# Swaps in a minibinder against an HTH cro/C1-type domain-containing protein

## The starting design

The target is an HTH cro/C1-type domain-containing protein, and the binder is a helical miniprotein of 84 residues.

Target sequence: MDWQKLLKEIYASGLTQKEMAKKLGVSQPWVNAVLQGRRGKKVSFDIGMAIKSLHETVKVKKIKQITYE

Starting design: SNHRPLSDRQDARLNELLFPILDDLEKYASKETRAEVDSIMAHAKVETRREARLLVESILDAAAKYPKINKKRDRRLKAFDLIQ

Predicted structure:
């Protein structure tokens, strides 16, 4: 699983790193370190599930936005 | 103030300060120490300056057994204390 790629896609949706950290239950410095390629090669099960869930959420919102335009 | 929420600028400065520490951990530290630091970072509460300093201290404490990292500890804490 490429956690950096998933976090980059979540970040591209327009969320701030603080908002991502809050939604994922992690610290903002951790989010930044993963986005910069310094952490996140492995994540705990709970953090991994939170990333997948948030990624799906922002993907669904993007699809709905495209449909209405 | 140590108890006010960090500004976006202070968050950015904290992140920049952490990068060389994380780079040193990749270079010198064991897999076990890198995992310990990852857990510390992931689970830290970092809303205030005091909490941010505790995070930096906790990472440096975990890395204290590596002389090439630990020799930089005091300089790095002083650099944190200069963040406005």
């Amino acid at each position: 699983m490429d956690w950096q790629k998933l976090l980059k896609e979540i970040y591209a949706s327009g969320l701030t790193q603080k908002e991502m950290a809050k939604k994922l239950g992690v610290s903002q410095p951790w989010v930044n370190a993963v986005l910069q390629g310094r952490r996140g090669k492995k994540v705990s099960f709970d953090i991994g599930m939170a990333i997948k869930s948030l990624h799906e959420t922002v993907k669904v919102k993007k699809i709905k936005q495209i449909t209405y335009e | 103030s140590n108890h006010r929420p960090l500004s976006d600028r202070q968050d950015a400065r904290l992140n920049e300060l952490l990068f060389p520490i994380l780079d040193d951990l990749e270079k010198y530290a064991s897999k076990e120490t890198r995992a310990e630091v990852d857990s510390i970072m992931a689970h830290a509460k970092v809303e205030t300056r005091r909490e941010a300093r505790l995070l930096v201290e906790s990472i440096l404490d975990a890395a204290a057994k590596y002389p090439k990292i630990n020799k930089k500890r005091d300089r790095r804490l002083k650099a944190f204390d200069l963040i406005q």

Binder helices 1 and 2 form most of the interface. The binder's L18, M41, V46 and L55 gather around target P29, while M41 and A42 lie against target W30 and hydrogen-bond to target S27. Acidic binder side chains pair with target K18, R38 and R39.

All structures and outcomes here are computed, and none has been checked by experiment. Each variant is built on and compared with the working design, the best so far.

## E26K/A42D/A44S

Binder E26 forms a salt bridge with target R39, A42 meets target S27 and W30, and A44 grazes S27. The variant is predicted to destabilize the complex severely, leaving no reliable pose. Lysine may repel R39, and aspartate may suit the nonpolar surroundings of W30 poorly.

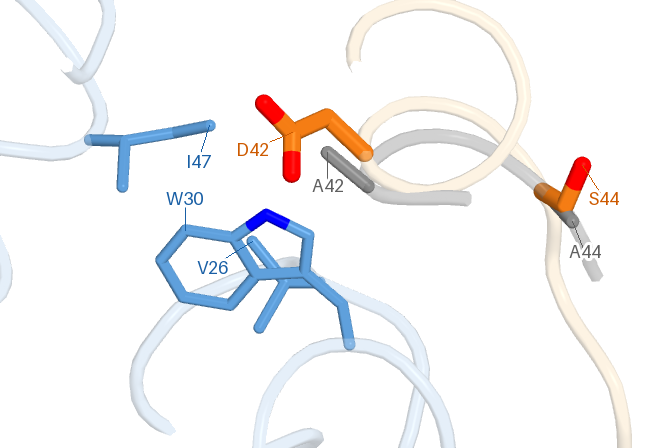
A42D and A44S, overlaid on the earlier pose near target V26, W30 and I47, with old side chains gray, new ones orange and target residues blue. These views use one predicted model apiece and draw its polar contacts as dashes; the description keeps to bonds found in a majority of the models.

## L18K/L22K

Binder L18 rests on target P29, and L22 on target R38 and R39. Predicted binding weakens sharply, and the binder's placement becomes uncertain. The lysines probably bring unwelcome positive charge to a proline ring and an already basic loop.

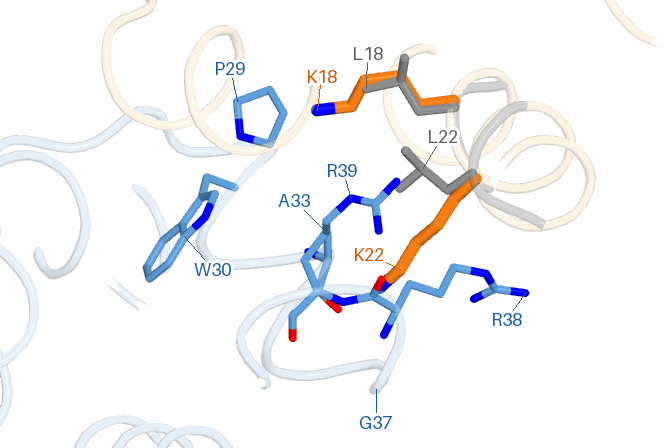
L18K and L22K, overlaid on the earlier pose near target P29, W30, R38 and R39.

## D23E/K31R

Binder D23 pairs with target R38, while K31 has no lasting target contact. Predicted binding is essentially unchanged. E23 keeps the salt bridge and also leans on R38, and R31 stays free, so either acid seems adequate at 23.

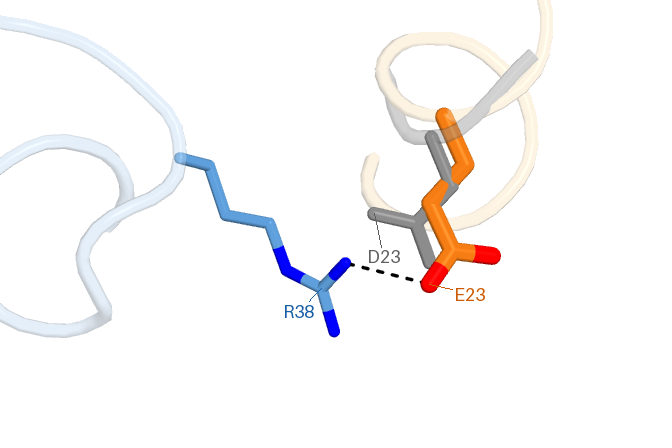
D23E beside target R38.

## A42F

Binder A42 touches target W30 and shares a backbone hydrogen bond with S27. Phenylalanine is predicted to weaken binding greatly. No dependable pose emerges, perhaps because this ring fits the site badly.

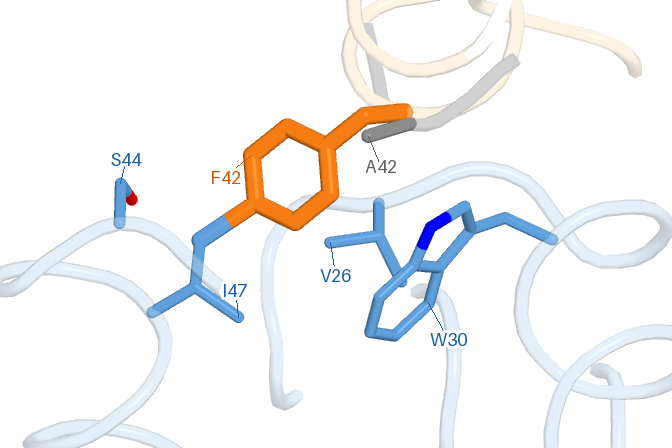
A42F near target V26, W30, S44 and I47.

## A35E

A35, on binder helix 2, has no persistent partner on the target. The swap is predicted to stabilize the complex and joins the working design. E35 finds no steady partner either, so direct contacts do not explain the gain. General attraction to the basic target surface is one possibility.

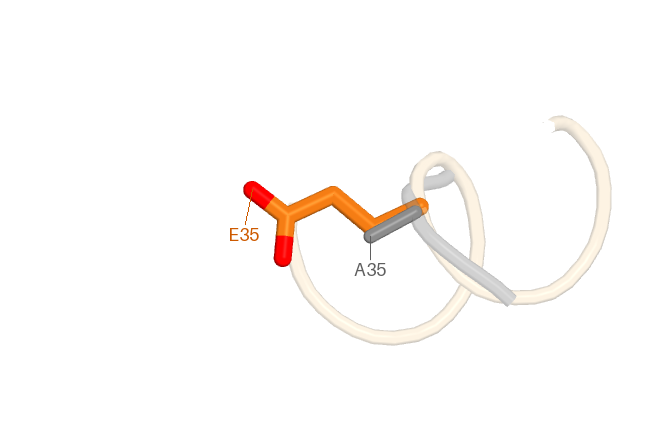
A35E, with no target residue near enough to draw.

## R75K

R75, on binder helix 4, makes no regular target contact. Predicted stability holds level, and the swap is not kept. Lysine preserves the charge and likewise stays off the interface.

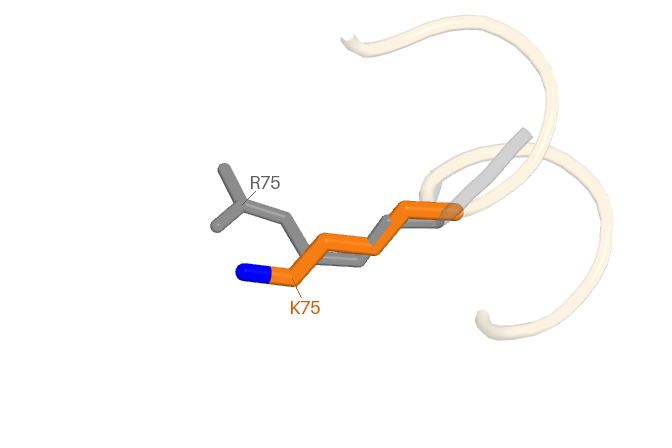
R75K, with no target residue in drawing range.

## R34L/A42L

Binder R34 brushes target R39, and A42 sits against target S27 and W30. Together the swaps are predicted to destabilize the complex strongly. L34 makes a backbone hydrogen bond to R39, and L42 adds packing on target V26 and I47, but binder L14 loses its contact with target P29. The new packing may come at the cost of fit elsewhere.

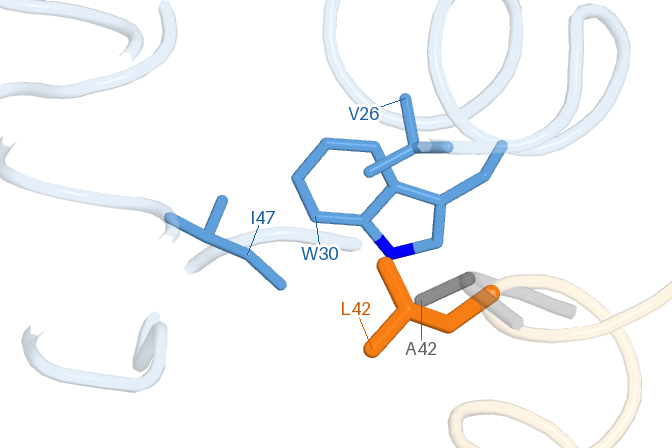
A42L against target V26, W30 and I47.

## L14R/M41D

Binder L14 and M41 both touch target P29, and M41 also meets S27 and W30. A large loss of binding is predicted, with no trustworthy pose. Charged groups are probably poor replacements for the nonpolar cover over these rings.

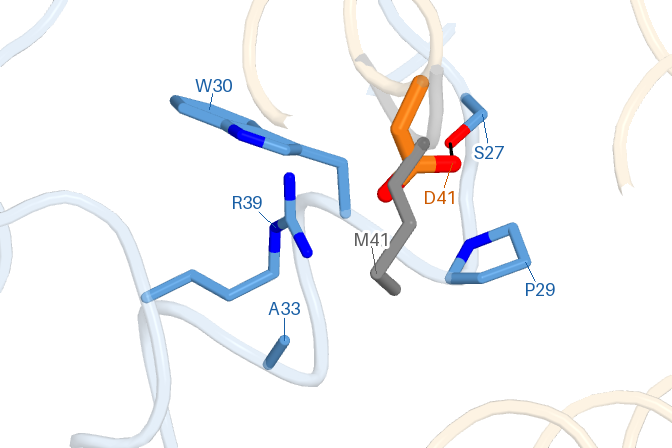
M41D near target S27, P29, W30, A33 and R39.

## L14Y

Binder L14 lies on target P29. Tyrosine is predicted to weaken binding markedly. Y14 holds no steady contact, binder L18 also leaves P29, and binder D8 loses its salt bridge with target K18, although binder D38 gains one with R39. The bulky ring seems to disturb the seating of helix 1.

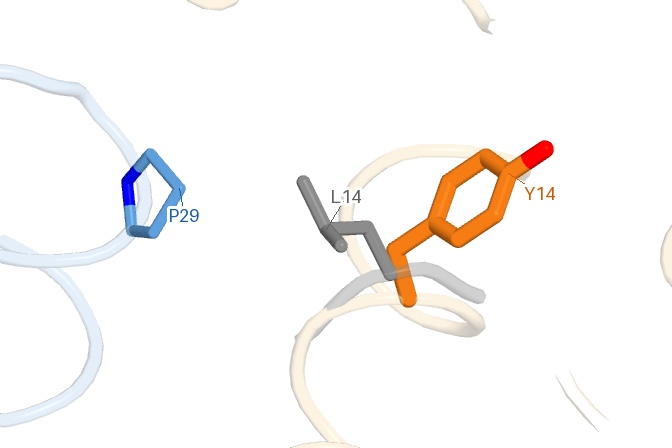
L14Y beside target P29.

## F19R/L25Q/M41G

Binder F19 covers target Q36 and R38, L25 skims R39, and M41 spans S27, P29 and W30. The complex is predicted to be far less stable, and its arrangement is unclear. Glycine strips away central packing and arginine may repel target R38, though neither effect is isolated.

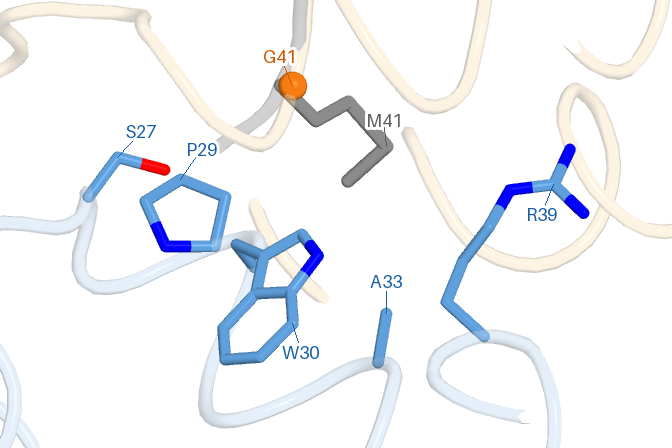
M41G, overlaid on the earlier pose near target S27, P29 and W30.

## A44I

A44, in a binder loop, only just reaches target S27. This swap is predicted to destabilize the complex substantially. I44 touches S27 just as lightly, binder L22 slips off target R38, and binder D38 pairs with R39. The contacts explain little, though a bulky, branched residue may strain the loop.

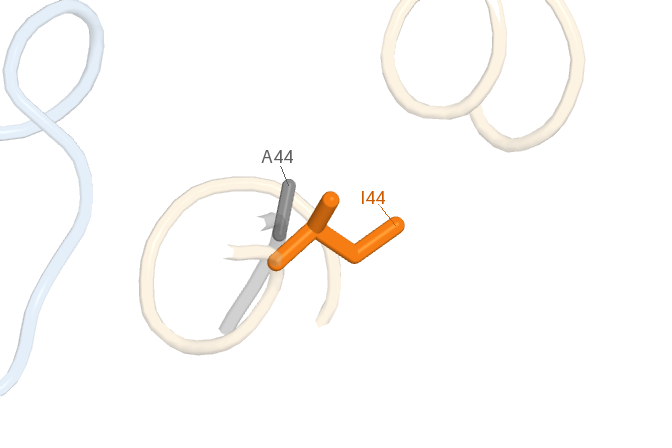
A44I, with no target residue close enough to show.

## L25F/M41R

Binder L25 is at the edge of target R39, while M41 rests on P29 and W30. Predicted binding falls steeply, and no convincing pose remains. Arginine may put charge where nonpolar packing is needed, but the phenylalanine could also contribute.

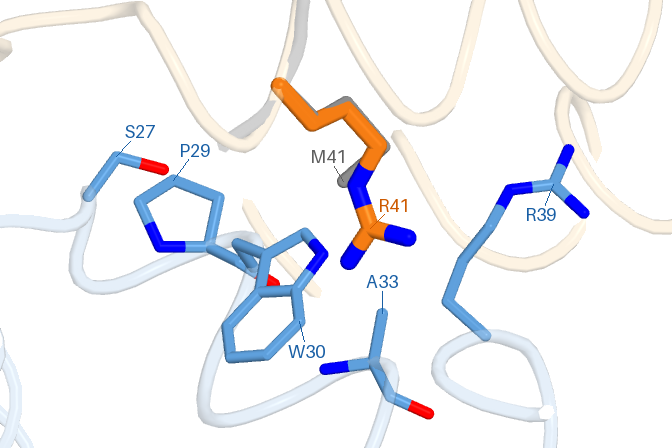
M41R, overlaid on the earlier pose near target P29, W30 and R39.

## L18I/A42L

Binder L18 contacts target P29, and A42 contacts S27 and W30. The pair is predicted to weaken binding considerably. I18 stays on P29 and L42 again reaches target V26 and I47, while binder D38 trades a hydrogen bond to W30 for a salt bridge with R39. Both variants with leucine at 42 fare poorly, which casts suspicion on it without isolating it.

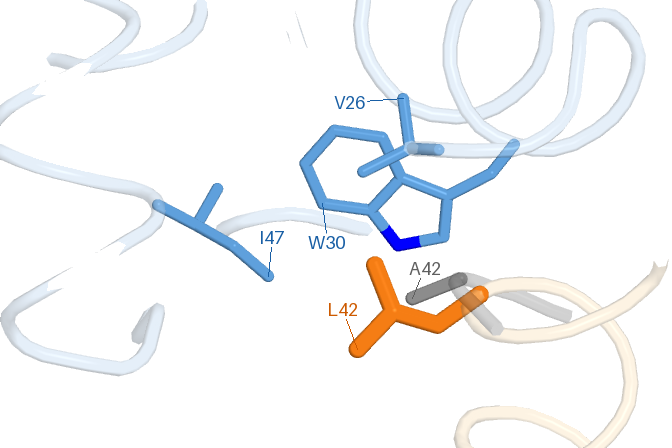
A42L among target V26, W30 and I47.

## K31E/A42W

Binder K31 has no stable target contact, and A42 adjoins target S27 and W30. This variant is predicted to strengthen binding, and both swaps enter the working design.

E31 forms a salt bridge with target K42. Binder W42 gives up the backbone bond to S27 but spreads over target V26, W30, V43, S44 and I47. Binder R34 and D38 form polar links to target R39, while D11 leaves target Q28. Either swap may drive the gain. Given the results with phenylalanine and leucine, any benefit from tryptophan probably reflects its particular shape more than greasiness alone.

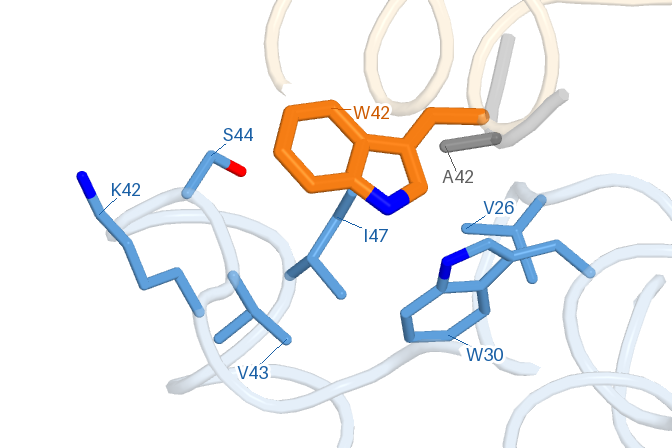
A42W near target V26, W30, K42, V43, S44 and I47.

## A44S

Binder A44 lightly touches target S27. Serine leaves predicted stability about where it was and is not adopted. It still grazes S27, while binder D11 regains target Q28 and V46 reaches S27. A small residue appears tolerable here, suggesting that the trouble in E26K/A42D/A44S came from the other swaps.

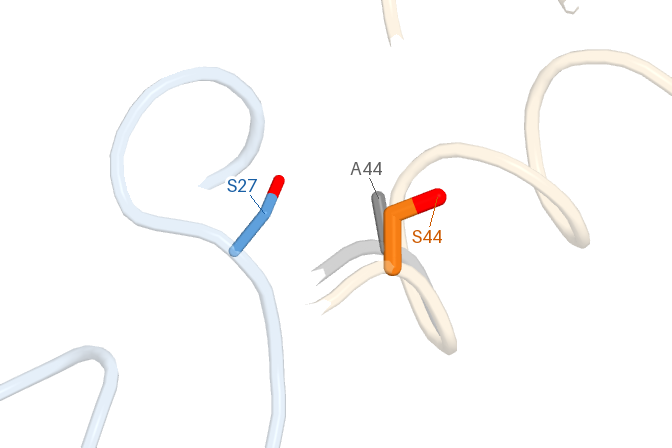
A44S beside target S27.

## L14F/D23G

Binder L14 sits on target P29, and D23 packs and pairs with target R38. The swaps are predicted to destabilize the complex heavily, with no settled pose. Phenylalanine may crowd position 14 as tyrosine seemed to, while glycine removes a salt bridge and tends to loosen helices.

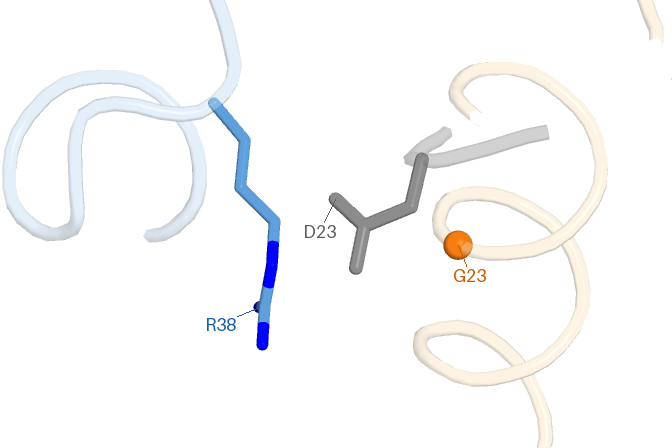
D23G beside target R38.

## D11Y/F19A/L77I

Binder D11 forms a salt bridge with target K18, F19 lies across target Q36 and R38, and L77 has no steady contact. Stronger binding is predicted, and the working design takes all three swaps.

Y11 packs on target K18 and Q28, A19 retains contact with R38, and I77 stays off the interface. Binder N15 gains a hydrogen bond to Q28, while L6 and D8 release K18. Aromatic packing may outweigh the lost polar links, but no single swap can be credited.

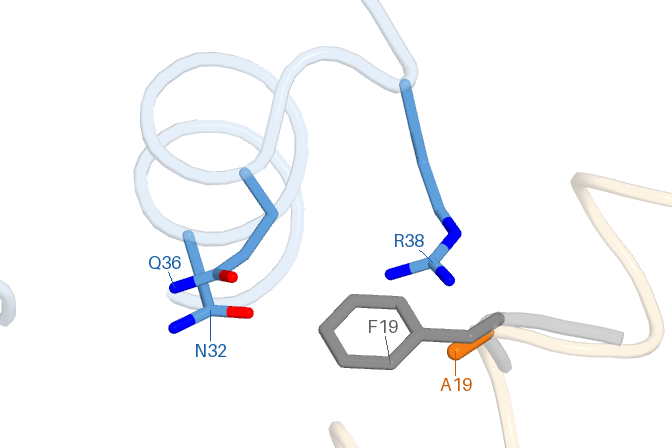
F19A near target N32, Q36 and R38.

## D23N/L25Q/L55F

Binder D23 pairs with target R38, L25 now lacks a steady contact, and L55 reaches from helix 3 to target P29. The prediction is much weaker binding, without a credible pose. Asparagine removes the charge facing R38, and phenylalanine may overfill the space around P29.

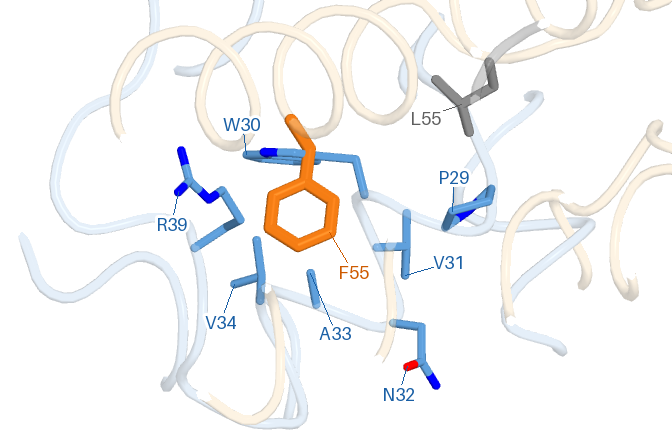
L55F, overlaid on the earlier pose near target P29, W30 and A33.

## Y11I/L22I/M41Y

Binder Y11 rests on target K18 and Q28, L22 on R38 and R39, and M41 on P29 and W30, with hydrogen bonds to S27. The combination is predicted to destabilize the complex greatly.

I11 shifts to target Q28, P29 and N32, and I22 keeps only a faint touch on R39. Y41 reaches R39 but loses the backbone-to-backbone bond with S27. Binder L18 comes off P29, so helix 1 seems to sit less well despite new hydrogen bonds from D8 and N15.

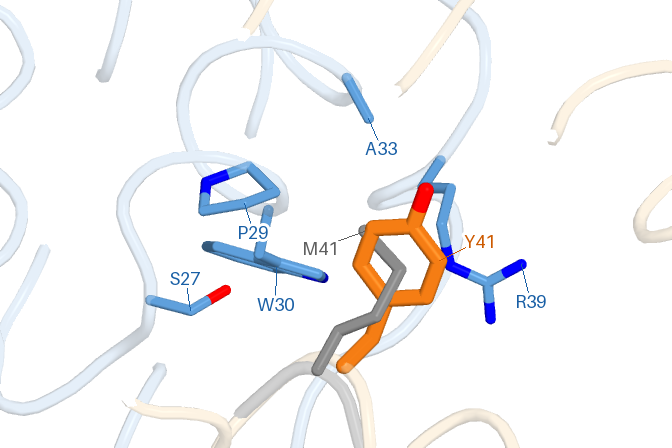
M41Y near target S27, P29, W30 and R39.

## The final design

The best design overall carries D11Y/F19A/K31E/A35E/A42W/L77I. It is predicted to bind far more strongly than the start, with a confidently modelled interface in which both E31 and E35 pair with target K42.

Final sequence: SNHRPLSDRQYARLNELLAPILDDLEKYASEETREEVDSIMWHAKVETRREARLLVESILDAAAKYPKINKKRDRRIKAFDLIQ

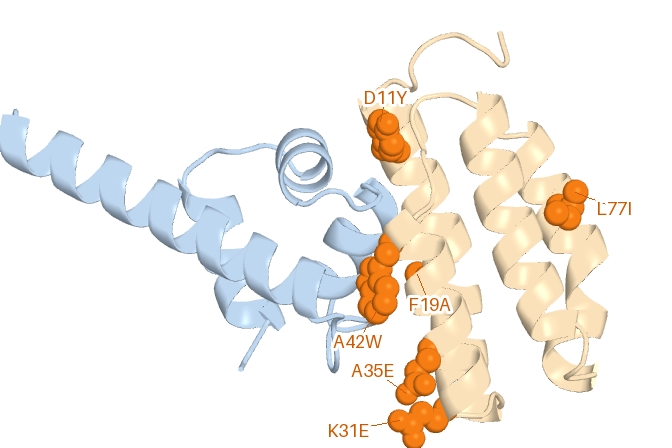
The final complex, with the target pale blue, the binder pale orange and changed side chains as orange spheres.

## What this target wants

The predictions favor a snug, nonpolar cradle for target P29, built from binder L14, L18, M41, V46 and L55, with M41 also covering target W30 and bonding to S27. Tryptophan at binder 42 extends this patch toward target V26 and I47, although it gained only alongside K31E.

Around that core, they favor acids at binder 23, 31, 35 and 38, facing target R38, R39 and K42, and leucine at 22 against the arginines. On helix 1, the favored combination has tyrosine at 11 over target K18 and Q28, asparagine at 15 and alanine at 19. Binder 44 does best small.

The predictions disfavor aromatic rings at 14, phenylalanine at 42 and isoleucine at 44. Variants that add charge to the core, replace M41, put leucine at 42 or remove the acid at 23 also fare poorly, though those swaps always came with others.